Editing a minibinder against a Spirochaetota HSP90-like ATPase domain

An arginine stands out on this site, a positive charge among mostly acidic and hydrophobic side chains. The target is a histidine kinase/HSP90-like ATPase domain-containing protein from unclassified Spirochaetota, and the sequence may cover just one domain. All structures and binding effects here, however plausible, are computed rather than measured.

Target sequence: MNDNKEVKIHLSIKPTWSILKEVHEKTETFLKNKNFKIDFIEATIMCGAELVENAIKYGSEDEGHSIITFDLTTHEGEVVITVTNGIKDEKDALNVKTHIDKVKRTDDPGKLYTERLMELMENPKPGVSQLGLYRIAYEGEFKLDYIFKNKLLSVIAQRKY

Starting binder: NPRIDFLYRQILAYLEEVRQLYEAIAATGDPDSPEARRLKAELERVKAENEEVIKQFIEAIEAAR

The predicted pose of the binder on its target:
């Protein structure tokens, strides 16, 4: 991550579902004002929504609410979304890590997405499916990464434009 | 793509229904109870009902490539 990148949207909010509307509206307004193409705006809104929904799931599962941080930056032809939330259970961080590592390693995100869908159909399990990460990679054409430090999970999505 | 978004939302609804059924089965405390067996049968019905949606979604995202 480049520390000199300009932050264009920054939200620091309790994990409530109303944050999704705010993220959507701020992202749409900002990108429209910069004359981005509609397909790129829609992909970026989708990516933000999927990442924030994931963060809310971890924050709403127990009494210890954590603040969700949403950051969107544009710099030198690249958009970067970073969503940060607290993770109390290391199993949840491992779950995210496992799926992002698969997405990062693949040379065929579409195949990986369909394989995940088939896996969920044949072996439905309790817990977070992380299907949104595969959607971000394939439908959104974002590259994914993560940082897990001090019980804080940051998921980073970037796409060139 | 409205078709892909529609199918995706149906898949999410399916996954949530599965999650709820697993929680309900666990809540019985006895996987061999009549209630647990009924819930497991419902889970299989839900899986069968959604098999076609998932296949249609896969076809739609592959066709859009």

The 65-residue binder meets the target with two helices. On helix 1, Asp5 forms a salt bridge with that arginine, target Arg135, and Tyr8 lies against it, while Tyr22 reaches the target loop around Pro124. Helix 2 runs along target Tyr113, Leu117, Met118 and Met121 and ends near target Tyr138. Each variant is made from, and compared with, the best design so far, called the working design.

1. N50L, predicted effect: favorable for binding. Asn50, on binder helix 2, has no steady contact with the target, whereas Leu50 rests against target Met121. Giving a methionine a nonpolar partner plausibly explains the gain, though other contacts also move. Binder Arg19 reaches target Pro124 and Pro126, and binder Tyr8 loses its hydrogen bond to target Glu50. N50L enters the working design.

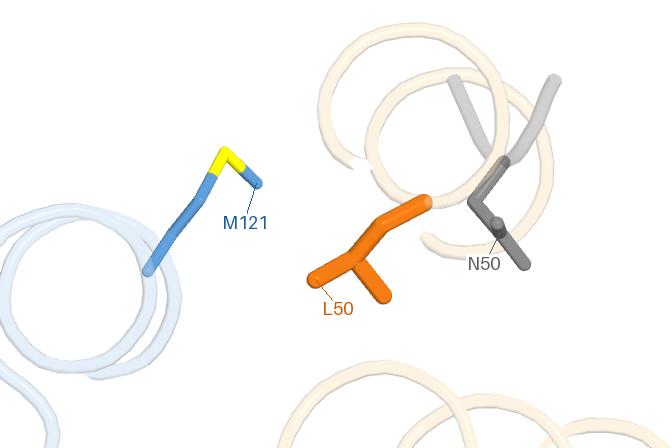
N50L beside target Met121, with the old binder laid onto the new pose, the old side chain gray, the new one orange and target residues blue. Here and below, any dashes link polar atoms that lie close in one sampled model; the text counts only contacts that most of the models share.

2. The K47M variant looks, in the model, like neither a better nor a worse binder than the working design. Lys47 on helix 2 touches target Met121 and forms a salt bridge with target Glu122. Met47 gives up both and meets target Pro124 as the pose shifts. The salt bridge seems replaceable, perhaps because new contacts compensate, including a restored hydrogen bond from binder Tyr8 to target Glu50. Lys47 stays.

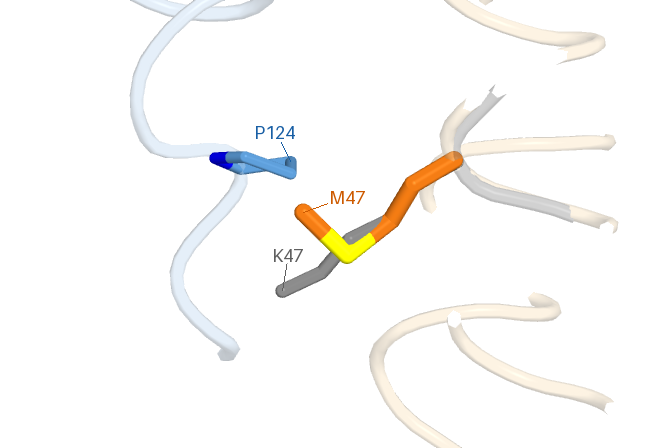
K47M and target Pro124, with the old binder laid onto the new pose.

3. The modeling suggests that Y8D with K47L greatly loosens binding. No reliable pose emerges, so only the old contacts can be read: binder Tyr8 against target Arg135, and binder Lys47 with target Met121 and Glu122. Since position 47 accepts methionine, Y8D is the likelier cause, replacing a broad ring with a short acid on an already acidic site. Neither edit is tested alone, and both are dropped.

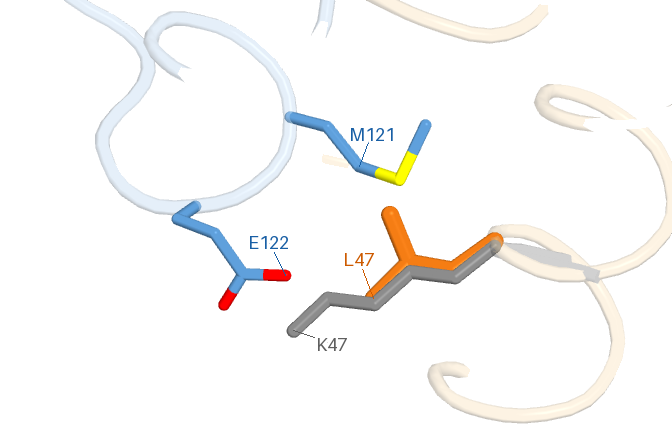
K47L near target Met121 and Glu122, with the variant laid onto the earlier design's pose.

4. With Y22R in place, predicted binding is weaker than for the working design. Tyr22 on helix 1 lies against target Glu122 and Pro124. Arg22 keeps those neighbors, adding a salt bridge to Glu122 and a hydrogen bond to the backbone of Met121. The extra contacts do not explain the loss. Possibly a flat ring suits the proline better than a flexible, charged chain does. Tyr22 stays.

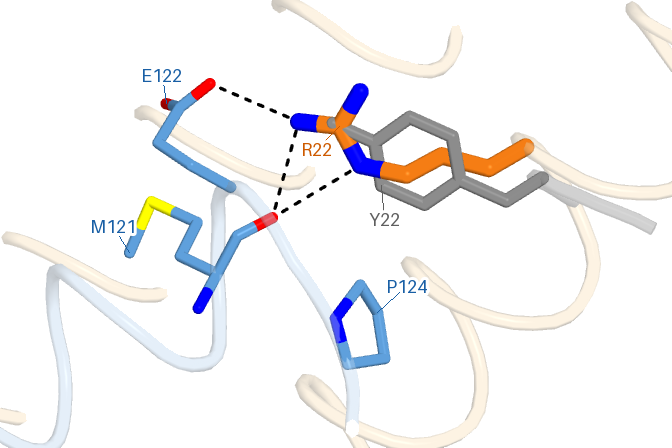
Y22R with target Met121, Glu122 and Pro124.

5. With L15Y and E51L, the binder is expected to grip the target worse. On helix 1, Leu15 touches target Leu120, while Tyr15 extends to target Leu117 and Met121 as well and hydrogen-bonds to the Leu117 backbone. On helix 2, Leu51 keeps the contacts of Glu51 with target Met118 and Met121. Binder Tyr22 loses touch with target Glu122. Burying a hydroxyl among greasy side chains may be costly, but this variant cannot separate the edits. Neither is kept.

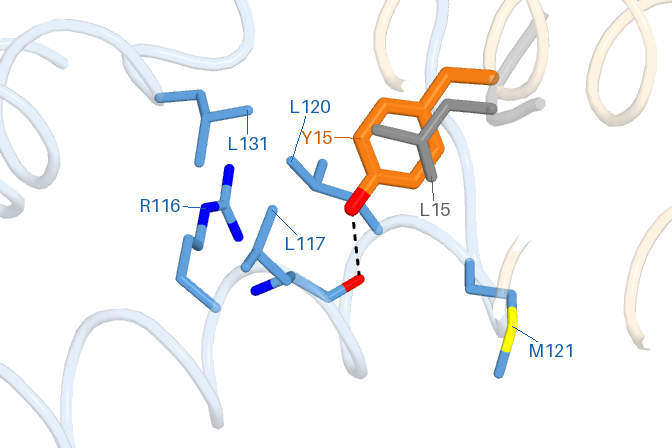
L15Y among target Leu117, Leu120, Met121 and Leu131.

6. V18L with I61Y produces looser computed binding than the working design. Val18 on helix 1 only grazes target Met121 and Pro124, and Leu18 settles against Met121. Tyr61, late in helix 2, touches target Tyr138 and Glu139 as Ile61 does and adds hydrogen bonds to their backbones. However, binder Arg65 loses its hydrogen bond and packing with target Tyr138. The larger ring may displace the binder's tail, though its effect is not isolated. Both edits are set aside.

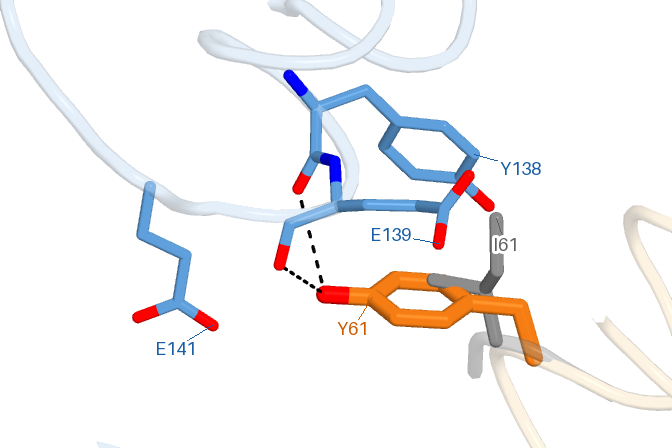
I61Y with target Tyr138, Glu139 and Glu141.

7. N1L with I61M, predicted effect: neutral for binding. At the binder's N-terminus, the backbone hydrogen bond from Asn1 to target Glu42 disappears. Met61 touches target Tyr113 in place of Tyr138 and Glu139. The pose shifts, bringing binder Arg9 into a salt bridge with target Glu53 and taking binder Tyr22 off target Glu122. Gains and losses seem to cancel, and the working design stands.

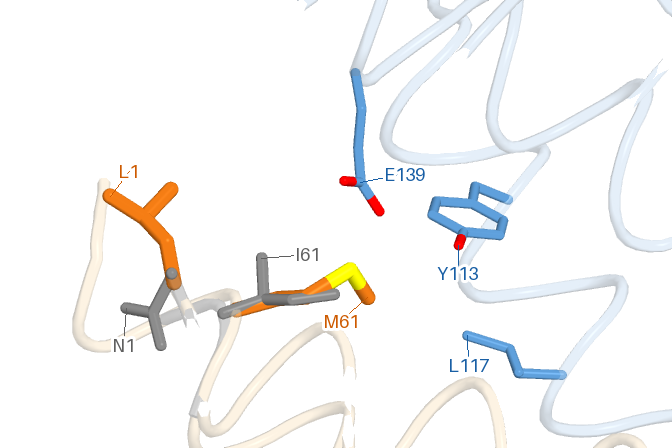
I61M and N1L, with target Tyr113, Leu117 and Glu139 drawn and the old binder laid onto the new pose.

8. The N1L variant looks like an equal of the working design in predicted binding. This time Leu1 keeps the hydrogen bond to target Glu42, which uses the binder's backbone and so needs no particular side chain. The result suggests that I61M in the previous pair is roughly neutral too. Asn1 stays.

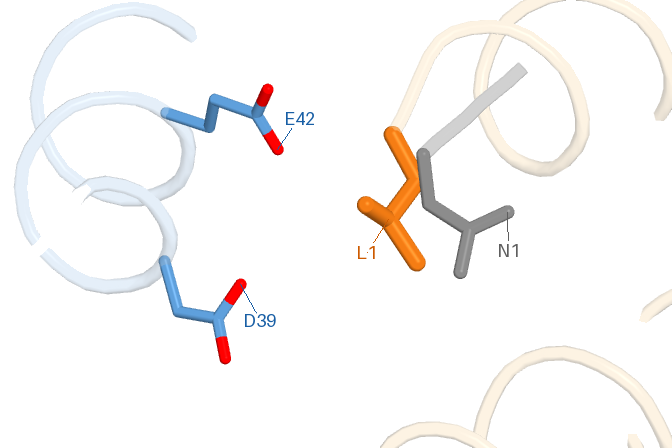
N1L near target Asp39 and Glu42.

9. The modeled complex suggests that V18I with E51L tightens binding. Ile18 makes a real contact with target Met121, which valine only brushes. Leu51 meets the same target residues as Glu51, Met118 and Met121, but without a charge. Both edits plausibly improve the nonpolar cover over these methionines, and neither can take the credit alone. The success of a pair containing E51L also points to Tyr15 as the problem in variant 5. Both edits join the working design.

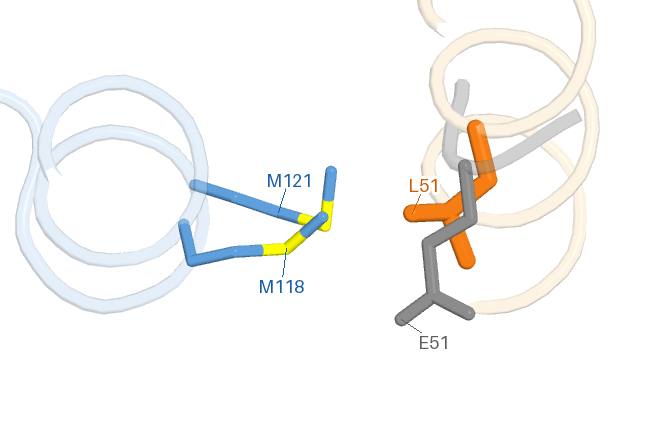
E51L against target Met118 and Met121.

10. With F57Y in place, modeled binding is stronger than for the working design. Phe57 on helix 2 leans on target Tyr113. Tyr57 preserves that contact and adds hydrogen bonds to target Tyr113 and Glu139. The hydroxyl is the only chemical difference, so its finding polar partners is the likely reason. F57Y is carried forward.

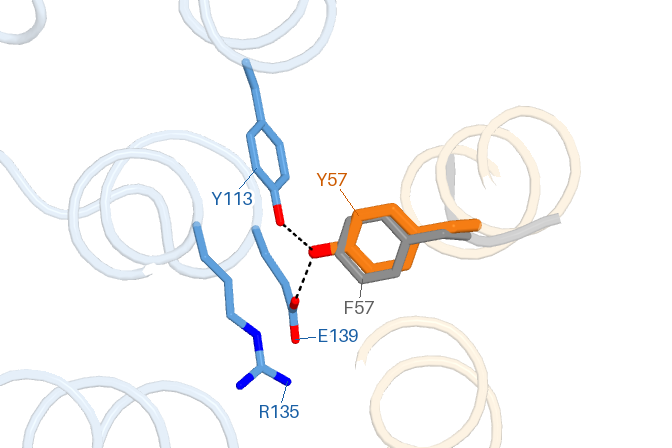
F57Y with target Tyr113, Arg135 and Glu139.

11. With I4V and A64L, the binder is predicted to grip the target about the same. Early in helix 1, Val4 touches target Glu139 just as Ile4 does. At the end of helix 2, Ala64 grazes target Asp39, and Leu64 finds no steady partner. Side-chain size appears to matter little at these edges, and neither edit is adopted.

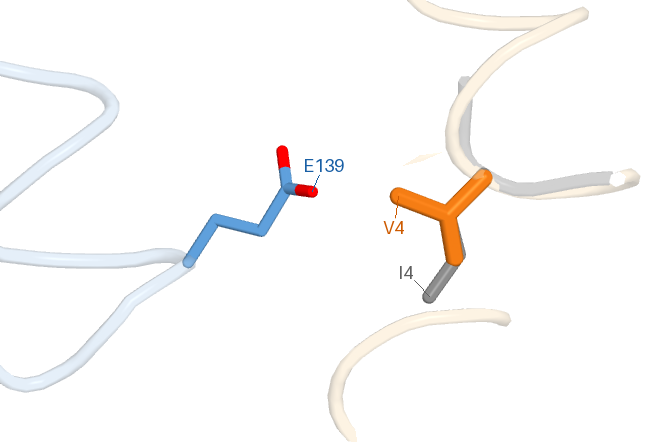
I4V beside target Glu139.

12. I18L with K55R produces equivalent computed binding. Ile18, which in the working design now sits against target Pro124, gives way to a leucine against target Met121. Neither Lys55 nor Arg55 on helix 2 holds any lasting contact. Position 18 seems to accept either isomer, which adds to the suspicion of Tyr61 in variant 6. The working design is unchanged.

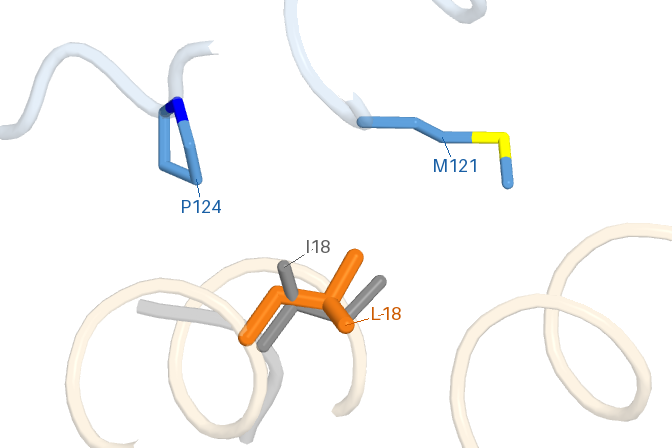
I18L with target Met121 and Pro124.

13. D5E, predicted effect: neutral for binding. Binder Glu5 forms the same salt bridge with target Arg135 as Asp5, while binder Tyr8 slips off target Leu131. Either length of acid apparently reaches the arginine. Asp5 stays.

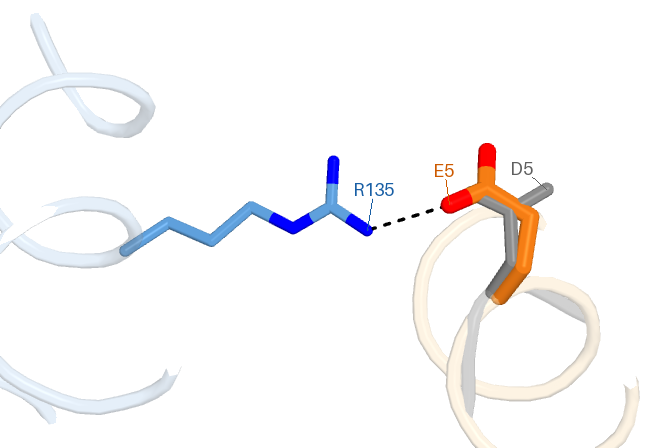
D5E and target Arg135.

14. The R19L variant looks no better and no worse than the working design in predicted binding. On helix 1, Arg19 and Leu19 both lie against target Pro124 and Pro126. This suggests that the arginine contributes through its hydrocarbon stem more than its charge. Arg19 stays.

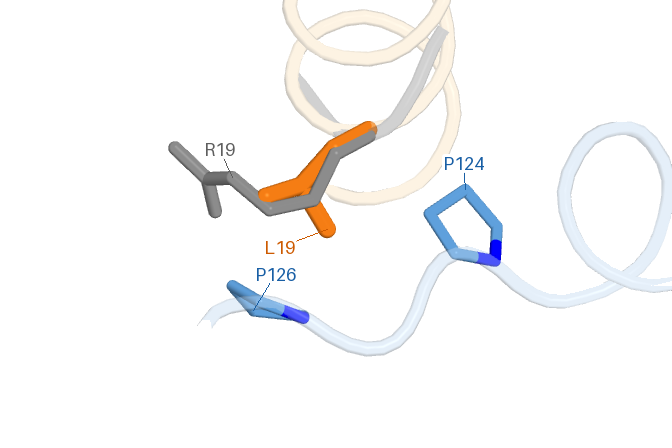
R19L with target Pro124 and Pro126.

15. The modeled complex suggests that L15F does not change binding. Binder Phe15 retains the contact with target Leu120 and spreads to target Leu117, Met121 and Leu131, while binder Ile58 loses target Tyr138. The wider contact brings no net gain. A ring evidently fits here, so any penalty from Tyr15 more likely comes from its hydroxyl than its bulk. Leu15 stays.

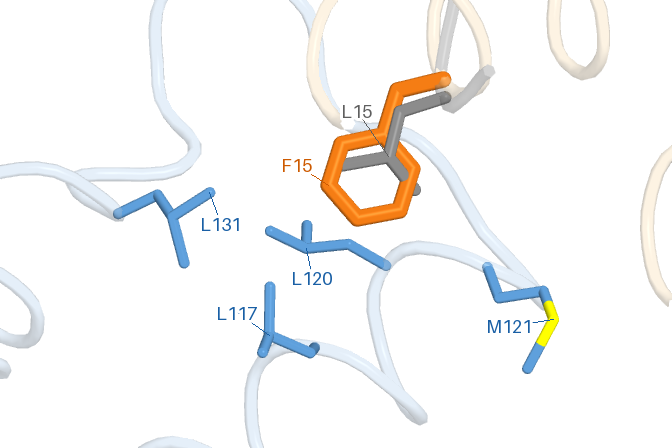
L15F among target Leu117, Leu120, Met121 and Leu131.

16. With L15P and L51A in place, predicted binding is weaker than for the working design. Binder Pro15 leaves target Leu120 for Pro124, and binder Ala51 keeps target Met118 but no longer reaches Met121. Elsewhere on helix 1, Tyr8, Arg19 and Tyr22 each lose packing, as might follow if proline distorts the helix. Lost cover over the methionines could contribute too. Both edits are dropped.

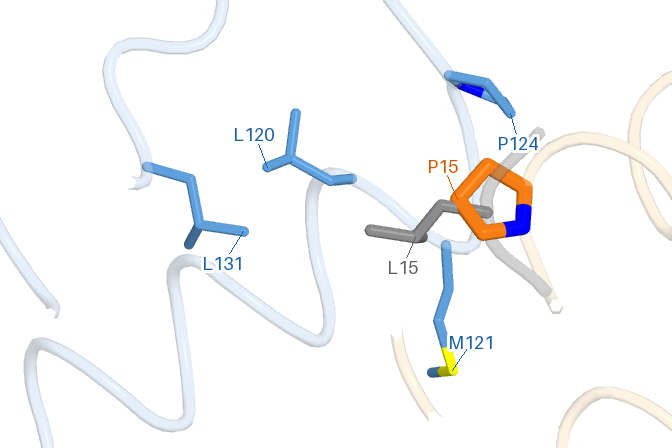
L15P with target Leu120, Met121, Pro124 and Leu131.

The best design overall is variant 10, which carries V18I, N50L, E51L and F57Y. Its modeled interface is confident, and it is predicted to bind far better than the starting design.

Final binder: NPRIDFLYRQILAYLEEIRQLYEAIAATGDPDSPEARRLKAELERVKAELLEVIKQYIEAIEAAR

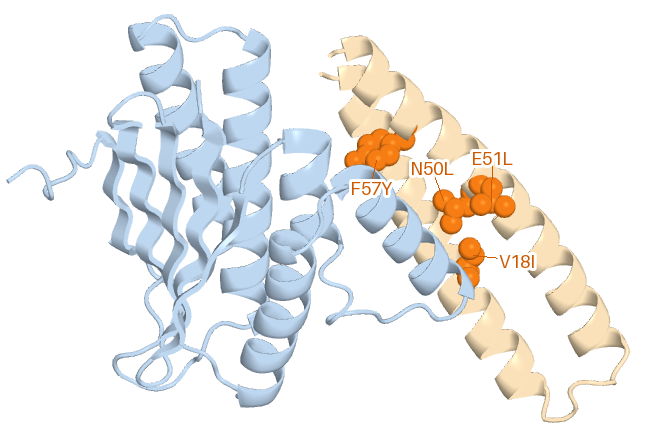
The whole final complex, with the target pale blue, the binder pale orange and the side chains that differ from the start as orange spheres.

The predictions favor nonpolar cover over the target's Leu117, Met118, Leu120 and Met121 and the adjoining Pro124. On the binder, that means leucine at 50 and 51, isoleucine or leucine at 18, and leucine or phenylalanine at 15, with Ile54 alongside. They also favor tyrosine at 57, where its hydroxyl reaches target Tyr113 and Glu139, and keeping Tyr8 against target Arg135 and Tyr22 against the proline loop. Either acid at binder position 5 pairs with target Arg135, and Ile61 leaves Arg65 free to meet target Tyr138 and Glu141. Binder positions 1, 4, 19, 47, 55 and 64 tolerate the alternatives seen in the neutral variants.

The models argue against arginine at binder position 22. Less certainly, because these come in pairs, they argue against aspartate at 8, tyrosine or proline at 15, alanine at 51 and tyrosine at 61. An added hydrogen bond or salt bridge is no guarantee of better predicted binding on this site, and the one that helps leaves the existing packing intact.